A tyrosine set among small alanines marks the largely helical, nonpolar site on this target, a bacterial HEPN domain-containing protein. The binder is a nanobody, numbered sequentially along its chain rather than by an antibody scheme.

Target sequence: MLGVKGYSSDYIAACRARIEAGLAAYHAAVDTTQPAAKAFETSYFNAMVLLLDYAFVHRLRTVEGKDGNALNEVRVICQSLLEHGGVMTADKAIKLVPEKSVLKYAYGSEIQVSEADFGLIRDAFFAEIERKFSSGD

Starting nanobody: EVQLVESGGGLVQPGRSLTLSCAASGFTILLDLMGWYRQAPGKQRELVAAIILQYTLSADSVKGRFTISRDNAKNSIYLQMNSLRPEDTALYYCARIGEGPDGDANVWGQGTQVTVSS

Here is the predicted structure of the unmutated complex.
Amino acid sequence: MLGVKGYSSDYIAACRARIEAGLAAYHAAVDTTQPAAKAFETSYFNAMVLLLDYAFVHRLRTVEGKDGNALNEVRVICQSLLEHGGVMTADKAIKLVPEKSVLKYAYGSEIQVSEADFGLIRDAFFAEIERKFSSGD
Amino acid sequence: EVQLVESGGGLVQPGRSLTLSCAASGFTILLDLMGWYRQAPGKQRELVAAIILQYTLSADSVKGRFTISRDNAKNSIYLQMNSLRPEDTALYYCARIGEGPDGDANVWGQGTQVTVSS
Repeated sequence: MLGVKGYSSDYIAACRARIEAGLAAYHAAVDTTQPAAKAFETSYFNAMVLLLDYAFVHRLRTVEGKDGNALNEVRVICQSLLEHGGVMTADKAIKLVPEKSVLKYAYGSEIQVSEADFGLIRDAFFAEIERKFSSGD
Repeated sequence: EVQLVESGGGLVQPGRSLTLSCAASGFTILLDLMGWYRQAPGKQRELVAAIILQYTLSADSVKGRFTISRDNAKNSIYLQMNSLRPEDTALYYCARIGEGPDGDANVWGQGTQVTVSS
């Protein structure tokens, strides 16, 4: 399995732009004043977290670490969505403590990412990517 | 070059079904947010349904009647439209949501007409 130790600044910027375009498209296409918009919102933003993780799926685990940082948090959320029916489930190799995490999703709860939550985890995720993986220039 | 080509529109009687198809080229649809929009005469284009990975979304007006799906081997998405009503009459567009050309929010197909009438 090929893992990467860094991503170019161009790649990181392109990923940011794609994520922002998805947010803009959501707002342009979805009438957020409708009663059903909340259910629509959580399905959409659960998927946006999956896309965020996928854009950096080859990030090397030893560079990412296992201390419960934002990269770990996204990884655990995505594992939970894909492998555990959307129920927040611990990864025993990762020291993610919900009370200290960005989103504070309790283990055993159903993952329902709001737009606000997505903004928080996106910003923390990209900050950590830039801190740990930007040397690939 | 990114392209979306819709097909399957037509004239149908109320209560009948149609399946719309959208073939994508120039990118792999698996990881993108894909959707169906429609535009009735004199109205704004509105999202009908969307699909990303394992998640599907649909507008309240079509919930229970329209189902979006994806075939990764054919790099295509579909819209199964059941129990069609005259108010479903519109030009239906396939879209890749996000990063459209020339400042557009989306990449659009050319559209396929669905007309529901007696």

That tyrosine, target Tyr44, initially meets binder Leu33 in CDR1 and Leu57 in CDR2, two of the nanobody's three binding loops. Each trial modifies the running best, beginning with the starting design. All structures and outcomes are computed predictions, untested by experiment.

## Trial 1: positions 31 and 55

The binder receives phenylalanine in place of Leu31, which touches target Tyr54 from CDR1, and asparagine in place of Tyr55, which lies against target Ser43, Asn46 and Ala47 from CDR2. In the prediction, this variant looks like a worse binder than the running best. It has no reliable placement on the target. Asparagine may be too short to replace the ring, but either substitution could be responsible.

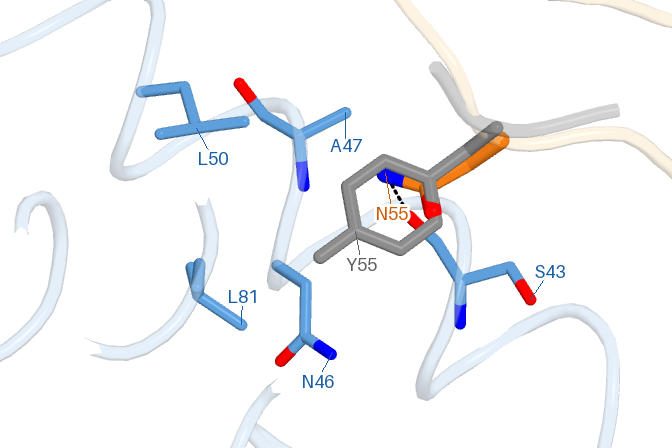
Asparagine (orange) in place of binder Tyr55 (gray), with target residues including Ser43, Asn46 and Ala47 in blue. Each close-up shows one of several predicted models, with close polar atoms joined by dashes; the discussion ignores those that don't recur across predictions.

## Trial 2: position 52

The substitution is methionine in place of Ile52, a CDR2 residue resting on target Ala47 and Leu51. With methionine present, the binder's hold is predicted to loosen. No dependable bound arrangement emerges. Both side chains are nonpolar, so the branched, less flexible shape of isoleucine probably matters.

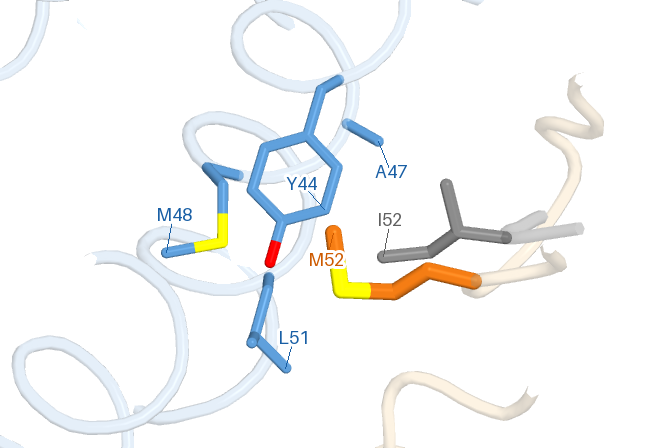
Methionine in place of Ile52, with target Tyr44, Ala47, Met48 and Leu51.

## Trial 3: positions 57 and 105

This trial puts valine in place of Leu57, which contacts target Phe40 and Tyr44, and aspartate in place of Ala105, a CDR3 residue without a stable contact. Predicted recognition of the target is poorer than in the running best. The binding geometry is uncertain. Valine may fall short of the aromatic rings, although the added charge could also contribute.

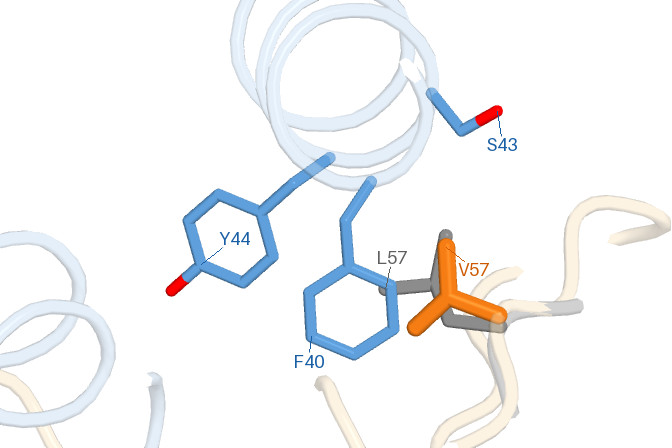
Valine in place of Leu57, overlaid on the earlier pose, with target Phe40, Ser43 and Tyr44.

## Trial 4: position 33

CDR1 takes tyrosine in place of Leu33, which sits against target Tyr44. As modelled, the variant looks like a weaker binder than the running best. Its contacts cannot be assigned with confidence. One possibility is that the tyrosine hydroxyl is poorly accommodated on this mostly nonpolar surface.

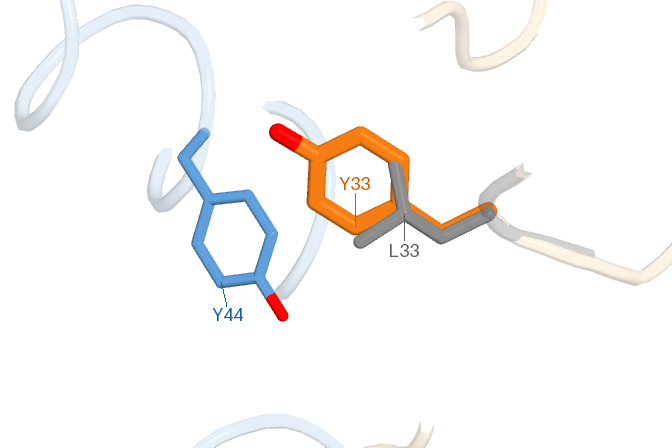
Tyrosine in place of Leu33, overlaid on the earlier pose, with target Tyr44.

## Trial 5: positions 31 and 99

The variant has lysine in place of Leu31, which touches target Tyr54, and arginine in place of Glu99, which meets target Arg18 and Ala21 from CDR3. With both present, the binder's grip is expected to weaken. No clear binding mode appears. Positive charge near target Arg18 could be repulsive, but the two effects are not separated.

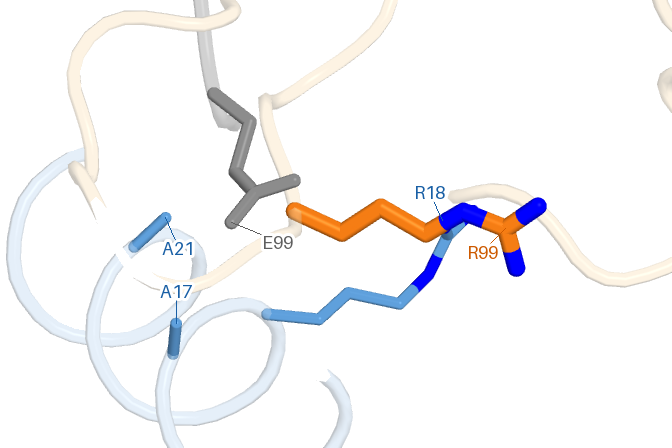
Arginine in place of Glu99, overlaid on the earlier pose, with target Ala17, Arg18 and Ala21.

## Trial 6: positions 57 and 100

The binder receives tyrosine in place of Leu57, which contacts target Phe40 and Tyr44, and serine in place of Gly100, a CDR3 residue with no consistent contact. Predicted recognition improves over the running best, and both substitutions are carried forward.

Tyr57 lies against target Ala36, Ala37 and Phe40, while Ser100 only grazes target Ala28. The longer, flat ring plausibly covers the small alanines that leucine misses, although this trial alone cannot divide the credit.

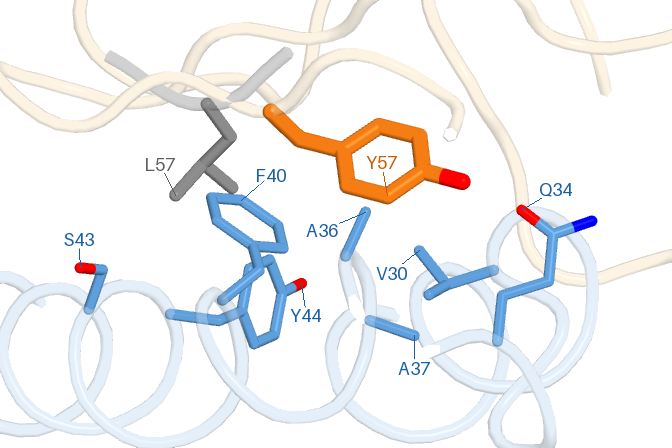
Tyrosine in place of Leu57, with target Ala36, Ala37, Phe40 and Tyr44.

## Trial 7: positions 55 and 100

This trial puts threonine in place of Tyr55, which covers target Ser43, Asn46 and Ala47, and valine in place of Ser100, which brushes target Ala28. The computed variant looks like a far worse binder than the running best. It cannot be positioned reliably. Threonine probably spans less of the helix than tyrosine does, and valine may carry its own cost.

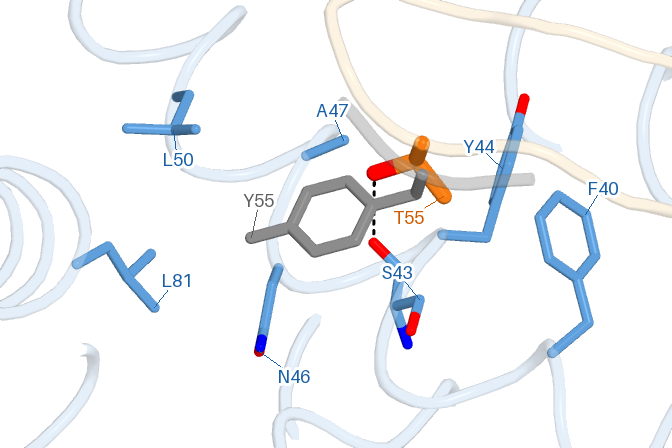
Threonine in place of Tyr55, with target Ser43, Asn46 and Ala47.

## Trial 8: positions 53 and 57

CDR2 takes aspartate in place of Leu53, which now touches target Ala47, Leu50 and Leu51, and tryptophan in place of Tyr57, which meets target Ala36, Ala37 and Phe40. With this pair, the hold is predicted to loosen greatly. The complex is poorly defined. Burying a carboxylate among nonpolar side chains is likely costly, and tryptophan may fit badly, but neither is tested alone.

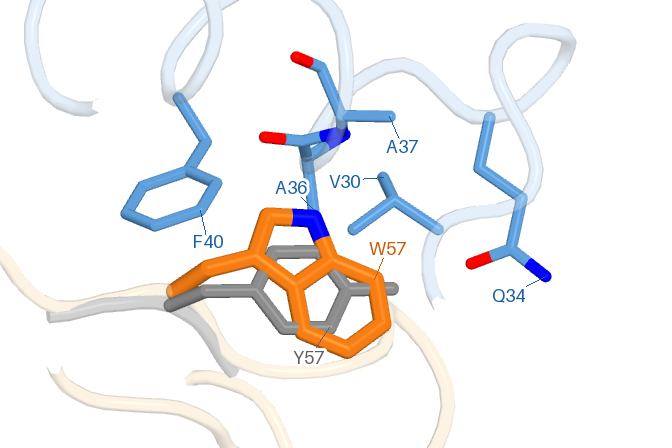
Tryptophan in place of Tyr57, overlaid on the earlier pose, with target Ala36, Ala37 and Phe40.

## Trial 9: positions 29 and 57

The variant has leucine in place of Ile29, a CDR1 residue without a lasting contact, and alanine in place of Tyr57, which rests on target Ala36, Ala37 and Phe40. Modelled recognition is much poorer than in the running best. No trustworthy placement results. Loss of the ring is the likelier cause, though position 29 could affect loop shape.

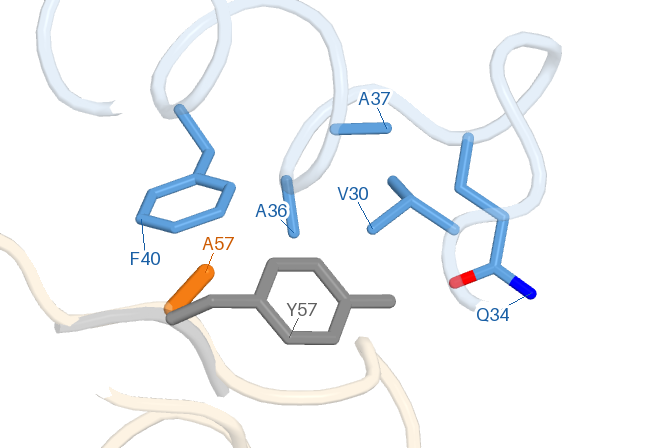
Alanine in place of Tyr57, overlaid on the earlier pose, with target Val30, Ala36, Ala37 and Phe40.

## Trial 10: position 54

The substitution is methionine in place of Gln54, a CDR2 residue that makes no stable contact. In the prediction, this variant looks like a better binder than the running best, and the methionine is kept.

Met54 reaches target Leu50, and binder Asp60 in the framework gains a contact with target Pro35. A flexible nonpolar chain probably suits the leucine surface better than a polar amide does, extending the hydrophobic patch beside binder Leu53.

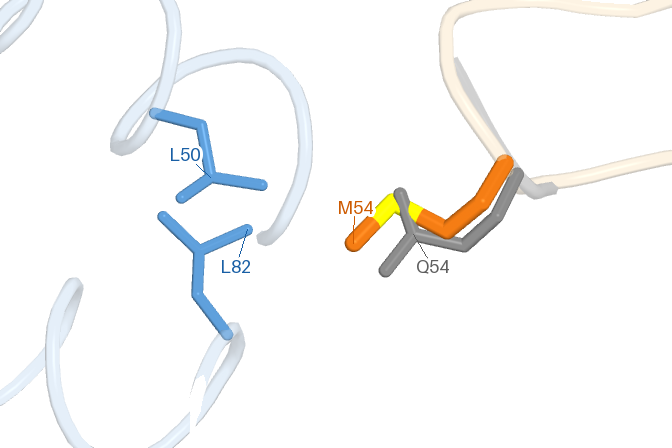
Methionine in place of Gln54, with target Leu50 and Leu82.

## Trial 11: position 57

The binder receives only alanine in place of Tyr57, which now contacts target Ala36 and Phe40. With alanine present, the hold is expected to loosen sharply. The bound orientation is uncertain. This trial isolates the cost of removing the ring, whose packing a methyl group presumably cannot replace.

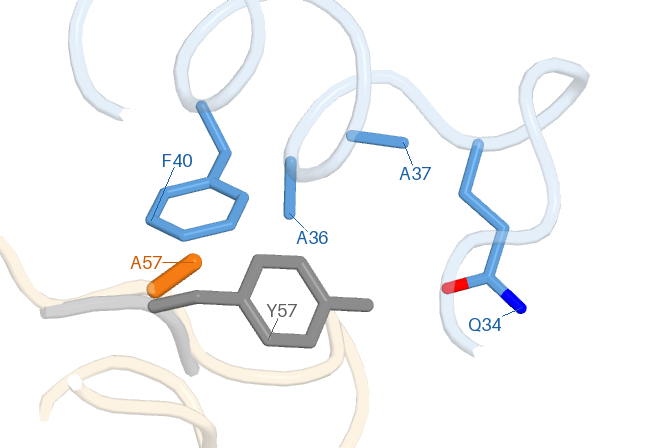
Alanine in place of Tyr57, overlaid on the earlier pose, with target Gln34, Ala36, Ala37 and Phe40.

## Trial 12: position 57

Leucine in place of Tyr57 restores the starting residue where the ring meets target Ala36 and Phe40. Predicted recognition is far poorer than in the running best.

Leu57 retains only target Phe40, and binder Asp60 loses both its contact with target Pro35 and its hydrogen bond to the backbone of target Ala36. Because binder Ser100 remains, tyrosine matters in its own right, perhaps by helping to seat the neighbouring framework.

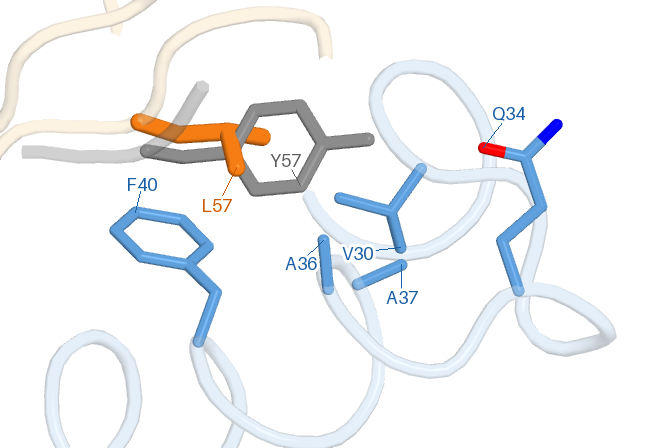
Leucine in place of Tyr57, with target Ala36, Ala37 and Phe40.

## Trial 13: position 33

CDR1 takes tyrosine in place of Leu33, which at this stage touches target Ala25 as well as Tyr44. As modelled, the variant looks like a much worse binder than the running best. It finds no convincing position on the target. The result echoes trial 4, and may reflect a hydroxyl that sheds water without gaining a hydrogen-bond partner.

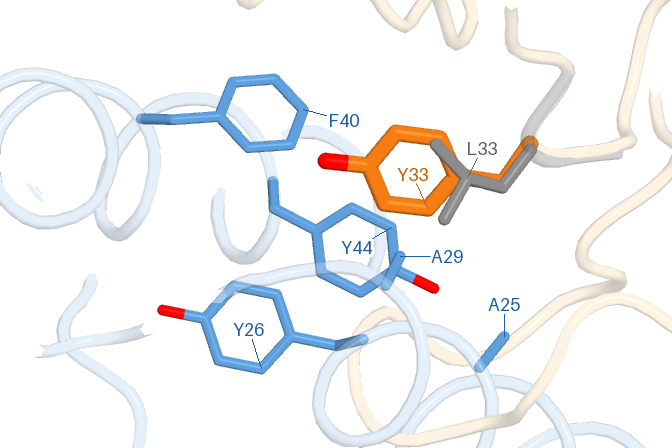
Tyrosine in place of Leu33, overlaid on the earlier pose, with target Ala25, Ala29, Phe40 and Tyr44.

## Trial 14: position 55

The substitution is valine in place of Tyr55, which lies along target Ser43, Asn46 and Ala47. With valine present, the binder's grip is predicted to weaken greatly.

Val55 touches target Phe40, Ser43 and Ala47 but misses Asn46. Binder Ile52 also parts from target Ala47, and binder Met54 from target Leu50. The tyrosine therefore seems to support the packing of its CDR2 neighbours, which a short nonpolar side chain does not.

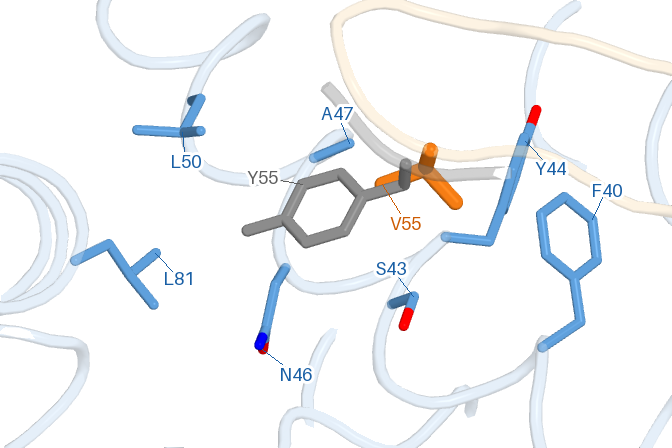
Valine in place of Tyr55, with target Phe40, Ser43, Asn46 and Ala47.

## Trial 15: positions 33 and 55

This trial puts phenylalanine in place of Leu33, which contacts target Ala25 and Tyr44, and glutamine in place of Tyr55, which contacts target Ser43, Asn46 and Ala47. Computed recognition is much poorer than in the running best. The new contacts are unresolved. Every earlier variant lacking Tyr55 also loses ground, which points to the glutamine without proving it responsible.

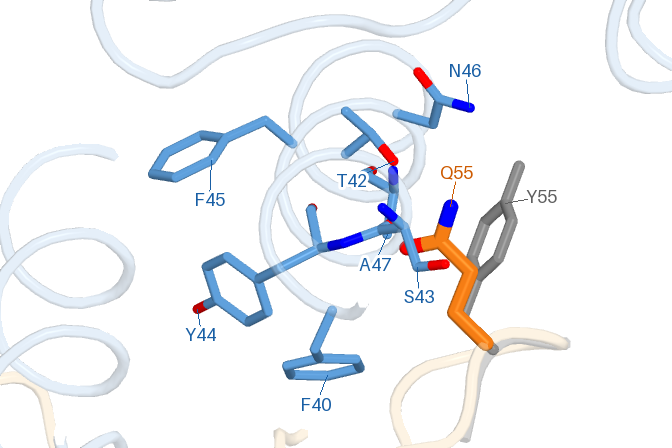
Glutamine in place of Tyr55, overlaid on the earlier pose, with target Ser43, Asn46 and Ala47.

## Trial 16: position 31

The variant has glutamine in place of Leu31, which rests on target Tyr54. In the prediction, it looks like neither a better nor a worse binder than the running best, so leucine stays.

Gln31 touches target Leu51 and Tyr54, while binder Asp60 loses its contact with target Pro35 and its hydrogen bond to target Ala36. These changes may offset each other, or position 31 may simply tolerate a neutral polar side chain.

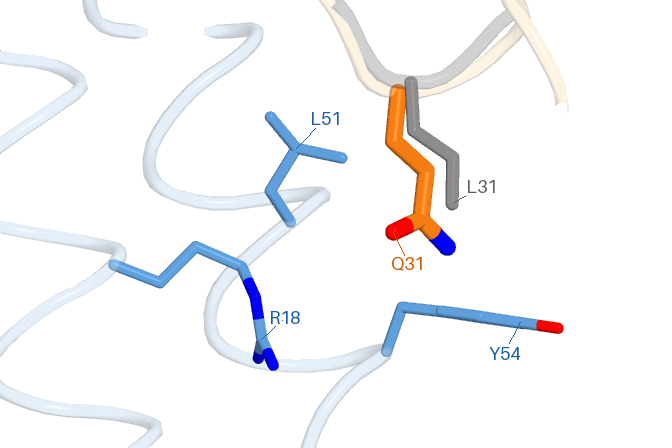
Glutamine in place of Leu31, with target Arg18, Leu51 and Tyr54.

## Trial 17: position 33

The binder receives only phenylalanine in place of Leu33, which meets target Ala25 and Tyr44. With phenylalanine present, the hold is predicted to tighten greatly, and the substitution is retained.

Phe33 keeps both contacts and adds target Ala29 and Phe40, while binder Leu31 gains target Leu51. The ring appears to fill a nonpolar space between the alanines of one helix and the aromatic residues of the next. Tyrosine differs only by its hydroxyl, which implicates that group in trials 4 and 13. The loss in trial 15 now traces to glutamine in place of Tyr55.

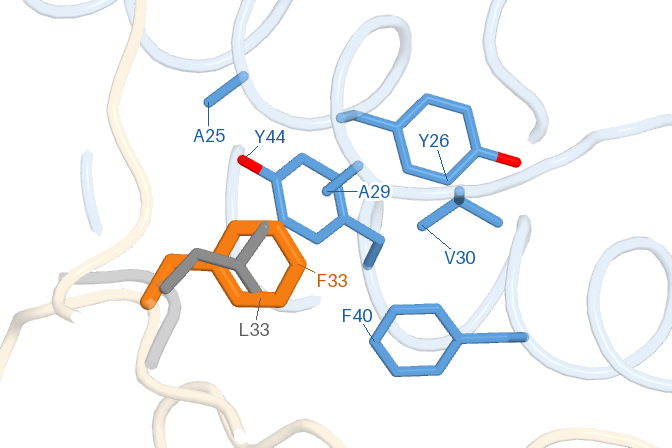
Phenylalanine in place of Leu33, with target Ala25, Ala29, Phe40 and Tyr44.

## The resulting design

The overall best design comes from trial 17 and is predicted to bind far better than the start, with a confidently modelled interface. It carries the new residues Phe33, Met54, Tyr57 and Ser100.

Final nanobody: EVQLVESGGGLVQPGRSLTLSCAASGFTILLDFMGWYRQAPGKQRELVAAIILMYTYSADSVKGRFTISRDNAKNSIYLQMNSLRPEDTALYYCARIGESPDGDANVWGQGTQVTVSS

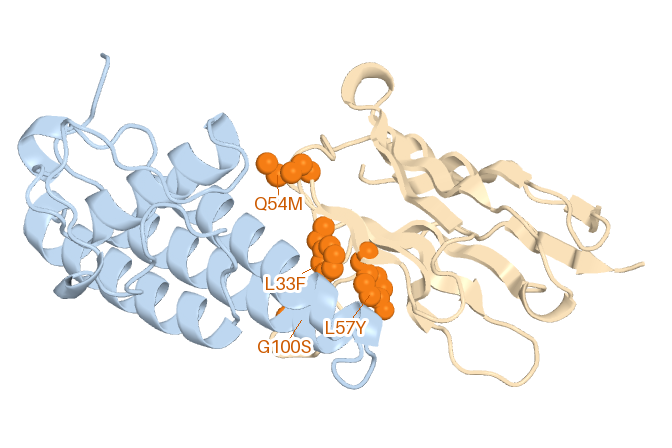
The whole final complex, with the target pale blue, the binder pale orange and the side chains that differ from the start as orange spheres.

## What the target wants from a binder

The predictions favor a largely nonpolar binder face built around three aromatic residues. Position 33 calls for phenylalanine against target Ala25, Ala29, Phe40 and Tyr44. Position 55 calls for tyrosine along target Ser43, Asn46 and Ala47, and position 57 for tyrosine over target Ala36 and Phe40. Nonpolar Ile52, Leu53 and Met54 on the binder together cover target Tyr44, Ala47, Leu50 and Leu51, while framework Asp60 hydrogen-bonds to the target backbone. Binder position 31 accepts leucine or glutamine, and Ser100 has no demonstrated benefit of its own.

The predictions disfavor tyrosine at binder position 33, methionine at 52, and smaller side chains at 55 or 57. Aspartate at 53, tryptophan at 57 and positive charges at 31 and 99 also appear best avoided, although that evidence comes only from paired substitutions.